# Nanobody mutations at a modelled interface with a DUF934 domain-containing protein

The target was a DUF934 domain-containing protein.

Target sequence: MNNLIRLRDGVAEVCRDDPWQLLRELPDALPPGPLLLPLAAWLERRGEAGAAAPWLAPDDEVEALLPHFAELPLIAVDFPSFRDGRGYSLAYLLRVRLGWSGELRAVGDVLRDQLSHMRQCGFDAFAVREDKNVEDALKGLAGLSVLYGRSAIEPRPLFRRR

Starting nanobody (VHH), numbered sequentially along the chain: QVQLVETGGGLVQPGGSLRLSCTASGFTLRDYPTRWVRQAPGKGLEWLSGIIANSDTTTYADSVKGRFTISRDNAKNTLYLQMNSLQPDDTAVYFCAARLVNLDPFGGILGYRDYWGQGTQVTVSS

This is the structural model for those sequences.
Amino acid sequence: MNNLIRLRDGVAEVCRDDPWQLLRELPDALPPGPLLLPLAAWLERRGEAGAAAPWLAPDDEVEALLPHFAELPLIAVDFPSFRDGRGYSLAYLLRVRLGWSGELRAVGDVLRDQLSHMRQCGFDAFAVREDKNVEDALKGLAGLSVLYGRSAIEPRPLFRRR
Amino acid sequence: QVQLVETGGGLVQPGGSLRLSCTASGFTLRDYPTRWVRQAPGKGLEWLSGIIANSDTTTYADSVKGRFTISRDNAKNTLYLQMNSLQPDDTAVYFCAARLVNLDPFGGILGYRDYWGQGTQVTVSS
């Protein structure tokens, strides 16, 4: 995807080699992956392509993904308009109620002025609208700190988490 | 201080049953997403089952659906995994885990921390 910003260790960076292709309308034959598919299509057709991950429409029920968390490479949430607030609620549910720990990507009508609030709701990747300058949008995340690095000791086992 | 302690593991014959318990201290289990995860010898982590924060909604991996049942006793602050029809490939260390989320005064996510128990060994063998 173009114009992608990702948070890595609390630092916002432009990602210039993201391989994911967002499909809003599905052709009869899926292109080679990796693909972002609508939730219903991901649940039904994810085996028809290479790597695949879901994107959530504002009205999608996020609980449908919980059994699949171990296999998901990322979850994307669509913002059909920058004025649509439902995607923030989905992200909050995924992080706080369901415990999603992988990449959470905002897609669609994503602009500089939303990025700080998106991060606060749990997004850690931002596909900024293609007509915008991504380096300018990165300033919307200026002042990210090491606050997350001040958390207490994490007592998890040695093996990796997804 | 936050702590999770698993008990109830052991040796069981194929087809047998075990009930794992995970007692939490330092936080209220119901308030946070909680889950059971296992690691078989030489394999990665496998998520088995979870309960959504502030809900009774449960979910299961396909590999254990119909055989395992997750539950939570809020009065005892304890998470359970009832395991039935155990087979040798269920042999693993079983962990409970919770994600505690730090919020600012306006409800924004400042960060999160996963807490894990030390695990309990389940061995299915004749």
């Amino acid at each position: 995807m173009n114009n992608l910003i990702r948070l890595r260790d609390g630092v916002a960076e432009v990602c210039r080699d993201d391989p994911w292709q967002l499909l809003r309308e599905l052709p009869d034959a899926l292109p080679p992956g990796p693909l972002l598919l609508p939730l219903a299509a991901w649940l039904e057709r994810r085996g028809e392509a290479g790597a695949a991950a879901p994107w959530l429409a504002p009205d999608d029920e996020v609980e449908a993904l919980l059994p699949h968390f171990a296999e998901l490479p990322l979850i994307a949430v669509d913002f059909p308009s920058f004025r649509d607030g439902r995607g923030y609620s989905l992200a909050y549910l995924l992080r706080v109620r369901l415990g999603w720990s992988g990449e959470l990507r905002a897609v669609g009508d994503v602009l500089r002025d939303q990025l700080s609030h998106m991060r606060q709701c749990g997004f850690d990747a931002f596909a900024v609208r293609e007509d915008k300058n991504v380096e300018d949008a990165l300033k919307g995340l200026a002042g990210l700190s090491v606050l997350y690095g001040r958390s207490a000791i994490e007592p998890r086992p040695l093996f990796r988490r997804r | 201080q936050v702590q999770l302690v698993e008990t109830g593991g052991g040796l069981v014959q194929p087809g047998g049953s075990l009930r794992l318990s995970c007692t939490a201290s330092g936080f209220t289990l119901r308030d946070y997403p909680t889950r059971w995860v296992r690691q078989a010898p030489g394999k990665g982590l496998e998520w088995l089952s979870g309960i959504i924060a502030n809900s009774d909604t449960t979910t299961y991996a396909d590999s254990v659906k119909g055989r395992f049942t997750i539950s939570r006793d809020n009065a005892k602050n304890t998470l359970y995994l009832q395991m039935n029809s155990l087979q040798p490939d269920d042999t693993a260390v079983y962990f409970c885990a919770a994600r505690l989320v730090n919020l600012d005064p306006f409800g924004g996510i400042l960060g999160y921390r996963d807490y894990w128990g030390q695990g309990t060994q389940v061995t299915v063998s004749s």

All structures and binding outcomes described here were predicted computationally, and none was measured.

## 1. I109V

The mutation I109V shortened an aliphatic side chain in the binder's CDR3. The starting nanobody could not be placed reliably on the target, so I109 had no assignable partners. Predicted affinity was essentially unchanged, and the starting sequence remained the current lead. The variant's placement was also uncertain.

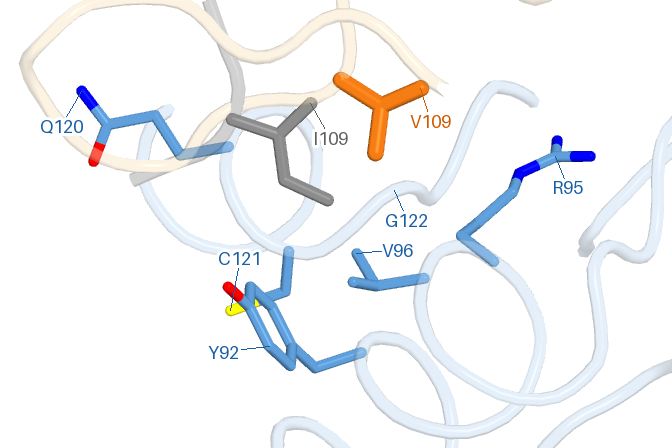
Binder mutation I109V, with the old side chain in gray, the new one in orange and target residues, including Y92, R95, V96 and Q120, in blue. In every panel, a dashed line is a polar contact in that particular model; the description keeps to bonds found in a majority of the models.

## 2. A53Q

In CDR2, A53Q replaced a methyl group, likewise without defined contacts, with a longer polar side chain. The design underperformed the current lead in silico and was dropped. Neither sequence had a dependable binding mode, leaving the loss without a structural explanation.

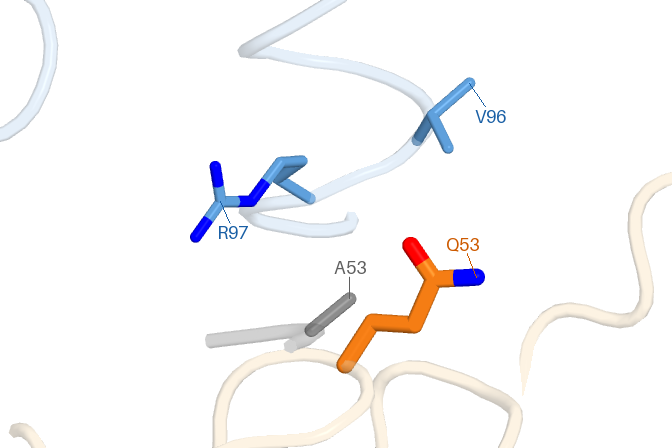
Binder mutation A53Q, shown with target residues V96 and R97.

## 3. N102D

N102D exchanged a CDR3 amide, whose partners were unknown, for a carboxylate of similar shape. The mutation was predicted to be advantageous, and this design became the current lead. The nanobody now adopted a defined position on the target, although D102 itself made no persistent contact. Direct interactions therefore did not explain the gain, which may have arisen from loop conformation or longer-range electrostatics.

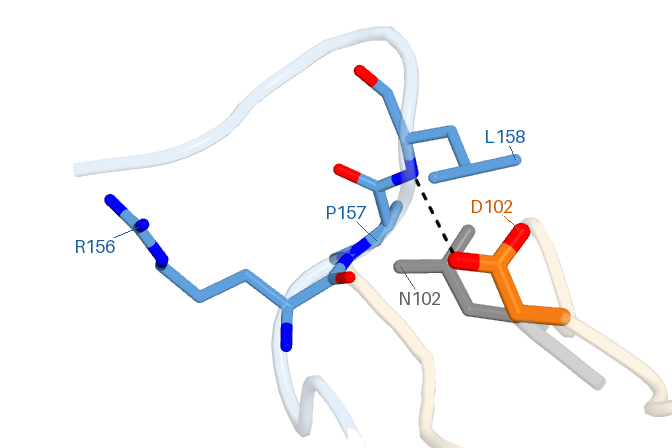
Binder mutation N102D with target R156, P157 and L158, the previous binder superimposed on the new pose.

## 4. G111D

On the N102D background, G111D added an acidic side chain at a CDR3 glycine that had no lasting contact with the target. Predicted affinity was lower than for the current lead, and the complex was no longer well defined. Glycine permits backbone angles that other residues disfavor, so aspartate may have distorted the loop.

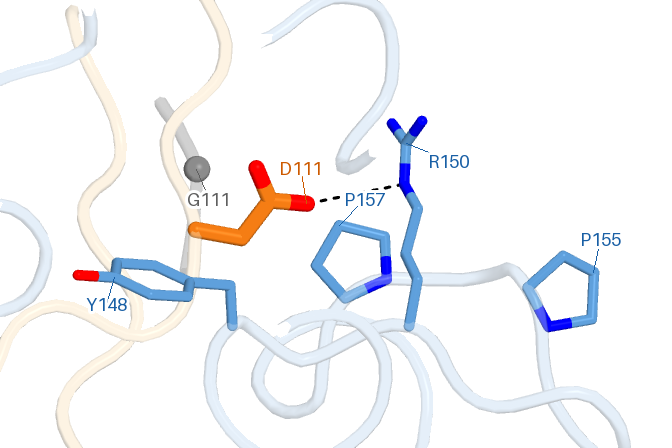
Binder mutation G111D, shown with target Y148, R150, P155 and P157.

## 5. L110A

L110A truncated a CDR3 leucine that did not consistently touch the target. This design was expected to be a weaker binder than the current lead. The nanobody shifted, bringing A110 against target Y148. The leucine may have supported the shape of the loop, a role for which one small new contact would not compensate.

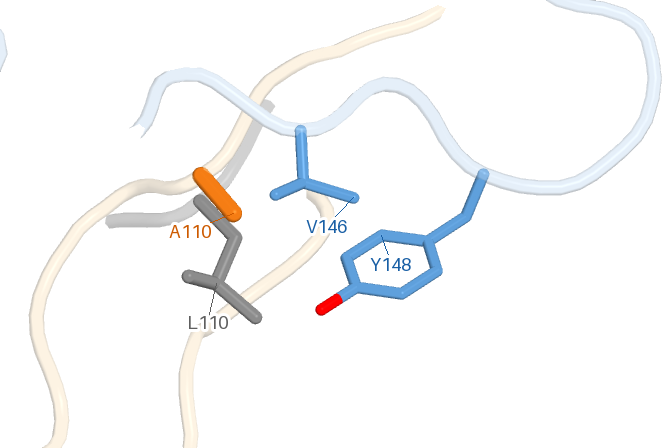
Binder mutation L110A with target V146 and Y148, the previous binder overlaid on the new pose.

## 6. V101K

V101K placed a lysine in CDR3 where valine had rested against target V96. The design underperformed the current lead by a wide margin, and no reliable complex emerged. A long cationic side chain was probably a poor replacement in this hydrophobic pairing, particularly as target V96 is flanked by R95 and R97.

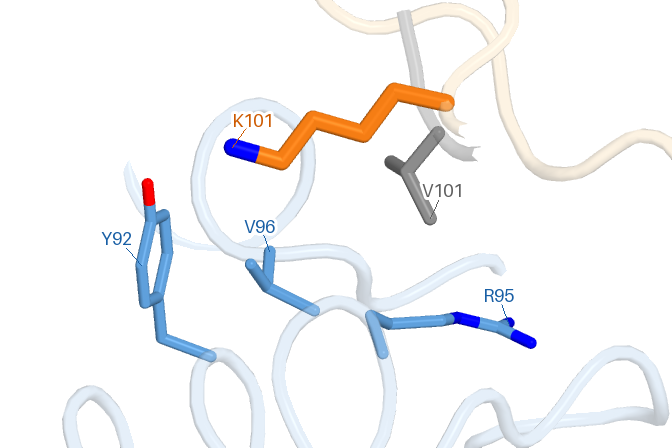
Binder mutation V101K with target Y92, R95 and V96, the variant superimposed on the earlier design's pose.

## 7. I109V

I109V was introduced into the N102D background, where the CDR3 isoleucine lay against target R95 and V96. The mutation was predicted to be tolerated, without benefit, and was not retained. In a shifted complex, V109 only grazed target R95, V96, Q120 and Y148, while binder Y112 gained hydrogen bonds to the backbone of target R95 and W100. These bonds may have offset the looser packing.

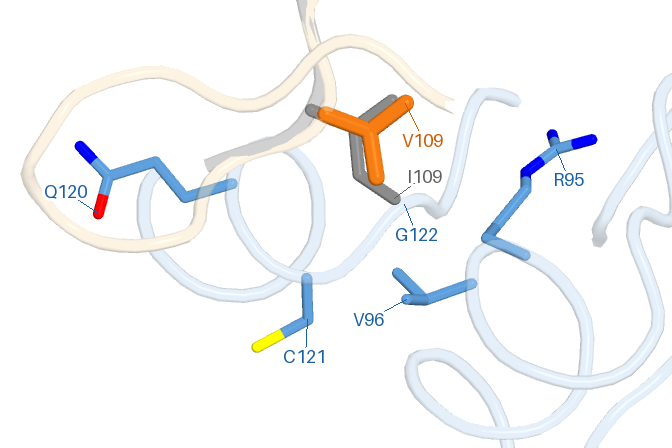
Binder mutation I109V, shown with target R95, V96, Q120, C121 and G122.

## 8. P33E

In CDR1, P33E substituted glutamate for a proline that nestled against target R97, L98 and G99. Predicted affinity was far lower than for the current lead. The variant lacked a dependable binding mode, despite the apparent opportunity to pair with target R97. The compact proline ring probably supplied both a close nonpolar fit and backbone rigidity, which a flexible acid could not.

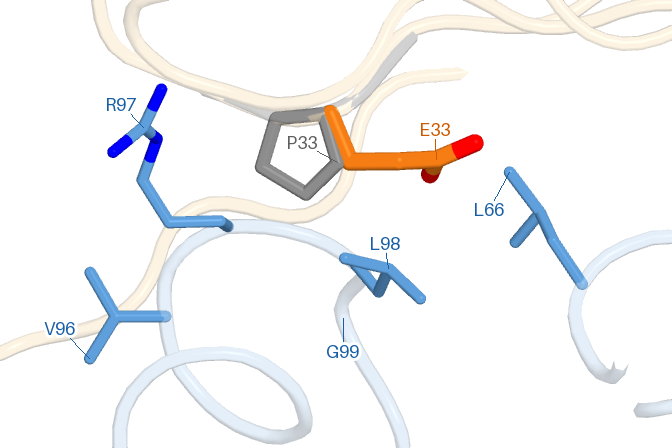
Binder mutation P33E with target L66 and V96 to G99, the variant overlaid on the earlier design's pose.

## 9. S55R

S55R put an arginine in place of a CDR2 serine that lightly brushed target R97. The design underperformed the current lead in silico. Binder R55 lay close to target R97, the nanobody moved, and binder I52 lost its contact with target E63. Repulsion between the two arginines plausibly contributed, as may the added bulk.

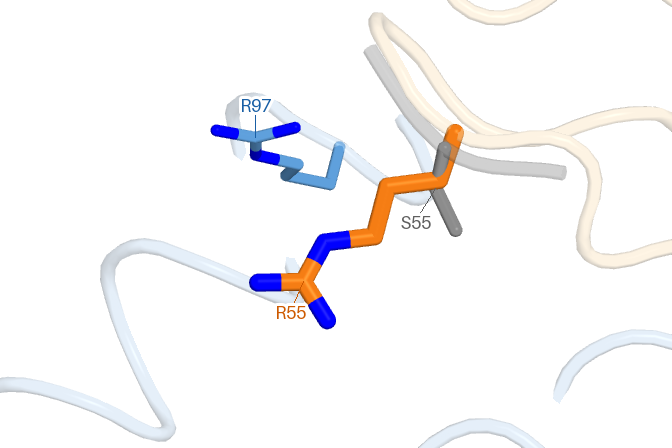
Binder mutation S55R, shown with target R97.

## 10. A53Q

A53Q was next made on the N102D background. Here the CDR2 alanine sat against target R97 and hydrogen-bonded to it through its own backbone, including a bond between the two main chains. The mutation was predicted to be severely damaging, and the variant could not be positioned with confidence. Main-chain pairing requires a close approach, which probably left too little room for glutamine.

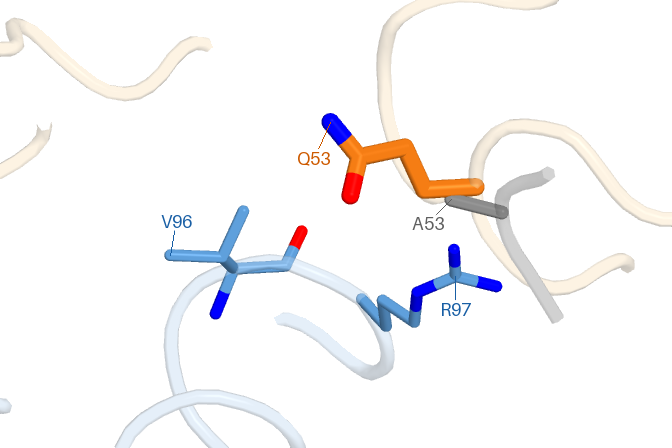
Binder mutation A53Q alongside target V96 and R97.

## 11. S55E

S55E introduced a negative charge at the CDR2 serine in marginal contact with target R97. A weaker binder than the current lead was expected. The complex became uncertain, so no salt bridge could be established. Because both charges were unfavorable here, side-chain size or the local loop structure may have mattered more than charge alone.

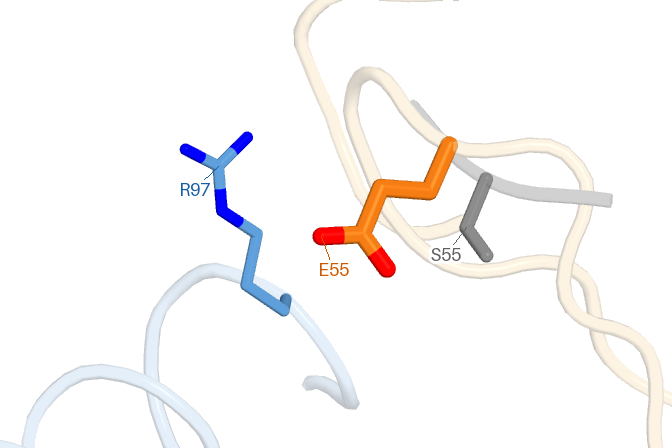
Binder mutation S55E alongside target R97.

## 12. D104N

D104N neutralized a CDR3 aspartate that made glancing contact with target Q120. The design performed on a par with the current lead in silico and did not replace it.

N104 kept the same marginal contact, but the nanobody shifted. Binder I109 gained packing against target Q120, while binder I52 lost target E63. Binder R99 exchanged its hydrogen bonds to target S101 and the G99 backbone for one to the W100 backbone, and came near the like charge of target R95. These gains and losses apparently cancelled.

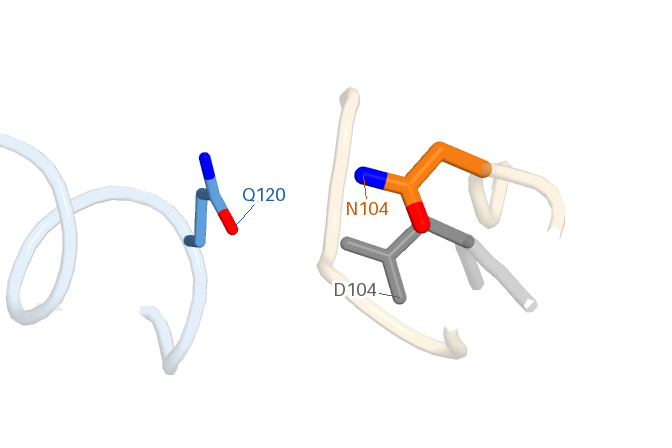
Binder mutation D104N with target Q120, the previous binder superimposed on the new pose.

## 13. A53Y

A53Y installed an aromatic ring at the CDR2 alanine whose main chain paired with that of target R97. Relative to the current lead, predicted affinity was much lower. No trustworthy placement was obtained. As with glutamine, the larger side chain probably held the two backbones apart.

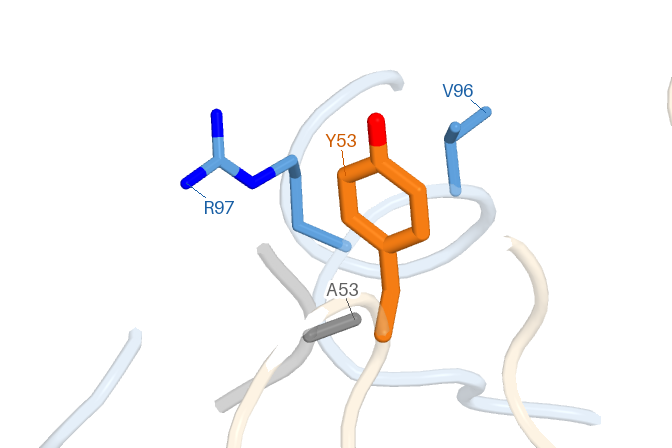
Binder mutation A53Y, shown with target V96 and R97.

## 14. I52L

I52L moved the branch point of a CDR2 side chain that contacted target E63, R97 and L98. The mutation was predicted to be damaging, and the binding mode became ill defined. Since size and hydrophobicity were preserved, the result suggested a need for the β-branched shape of isoleucine, either to fit the target or to position the neighboring binder residue A53.

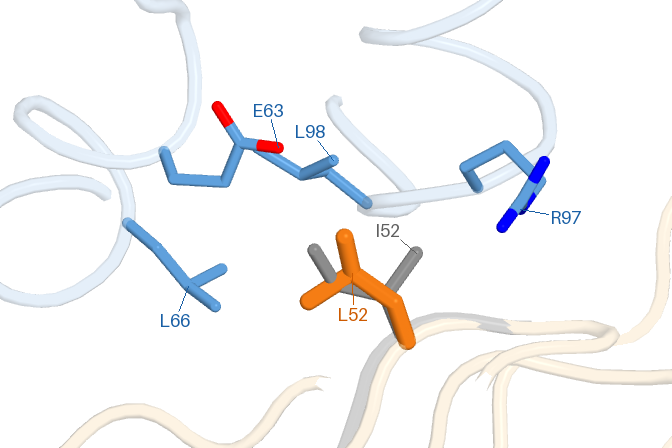
Binder mutation I52L, shown with target E63, L66, R97 and L98.

## 15. A53W

A53W introduced tryptophan at the CDR2 alanine that abutted and hydrogen-bonded to target R97. This design was expected to be a far weaker binder than the current lead, and it had no well-defined position on the target. Glutamine, tyrosine and tryptophan differ in chemistry but are all much larger than alanine, pointing to a steric limit at this site.

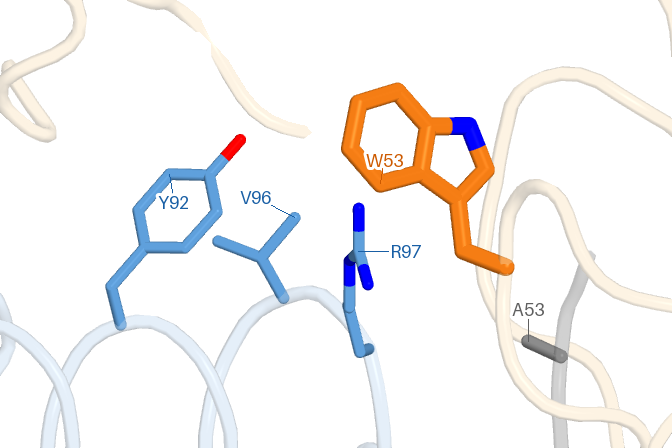
Binder mutation A53W, shown with target Y92, V96 and R97.

## 16. R99H

R99H replaced an arginine near the start of CDR3 that lay against target G99 and hydrogen-bonded to its backbone and to target S101. The design greatly outperformed the current lead in silico and succeeded it, carrying R99H+N102D forward.

In the repositioned complex, binder H99 hydrogen-bonded to the backbone of target R95 and G99 and fitted against target G99 and S101. Binder D114 also gained a hydrogen bond to target S101. The shorter, largely neutral imidazole probably suited this stretch of backbone better, while removing a positive charge from the vicinity of target R95.

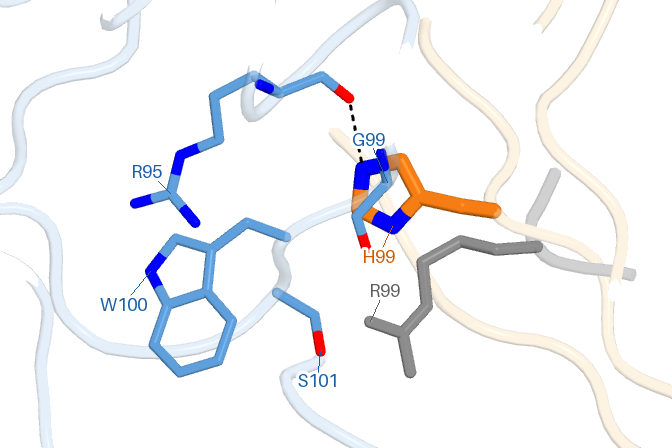
Binder mutation R99H, shown with target R95, G99, W100 and S101.

## 17. Y112T

On the R99H+N102D background, Y112T removed an aromatic ring from CDR3. The tyrosine had lain against target R95 and S101, hydrogen-bonded to R95 and paired its main chain with that of target G149. Predicted affinity was lower than for the current lead. The nanobody shifted, and T112 kept no consistent contact. Threonine retained a hydroxyl group but presumably lacked the reach and flat surface needed to engage target R95.

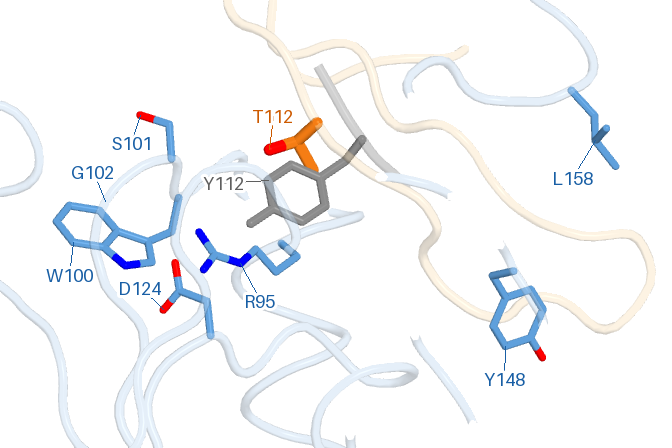
Binder mutation Y112T, shown with target residues including R95, W100, S101 and Y148.

## 18. S55G

S55G removed the side chain of the CDR2 serine that skimmed target R97. The design underperformed the current lead in silico. G55 made no stable contact, although so slight a loss hardly explained the result. With arginine, glutamate and glycine all unfavorable, serine may have served mainly to maintain the conformation of CDR2.

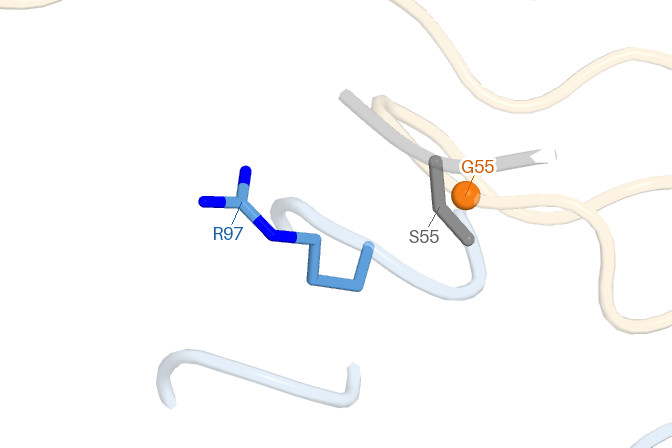
Binder mutation S55G, shown with target R97.

## Final design and interface preferences

The best design overall was R99H+N102D. Its predicted affinity was far higher than that of the starting nanobody, and its interface was modelled with confidence.

Final sequence: QVQLVETGGGLVQPGGSLRLSCTASGFTLRDYPTRWVRQAPGKGLEWLSGIIANSDTTTYADSVKGRFTISRDNAKNTLYLQMNSLQPDDTAVYFCAAHLVDLDPFGGILGYRDYWGQGTQVTVSS

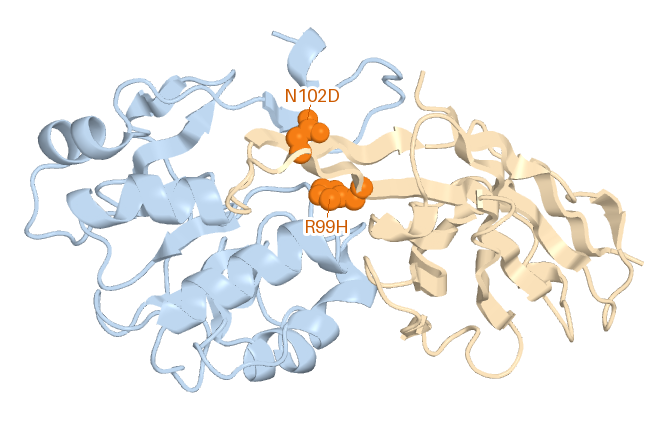
The whole final complex, with the target in pale blue, the binder in pale orange and the side chains changed by R99H+N102D as orange spheres.

The predictions favored a binder that gripped the target segment from R95 to S101 through backbone hydrogen bonds and closely fitted side chains. Around target R97 and L98, this meant a rigid proline at binder position 33, a β-branched isoleucine at 52 and a small residue at 53 that allowed main-chain pairing. Serine was preferred at binder position 55. In the final model, binder W47 in the framework and T59 in CDR2 extended the interface to target L66, although neither was varied.

In CDR3, the predictions favored a compact hydrogen-bonding histidine at 99, a nonpolar valine at 101 against target V96, and tyrosine at 112 against target R95. Binder I109 contacted target Y92, R95, V96 and C121, with valine tolerated in the backgrounds tested. Hydrogen bonds from the binder's G107 backbone to target Y92 and from binder D114 to target S101 added support. Aspartate at 102, leucine at 110 and glycine at 111 were preferred without steady contacts, possibly because they shaped the loop.

The models argued against bulk at binder position 53, loss of the ring at 112, and the charged replacements tried at 33, 55, 101 and 111. Although the target site presented arginines, acidic substitutions near its R97 were unfavorable, and the predictions instead appeared to favor close shape fit and access to the target backbone.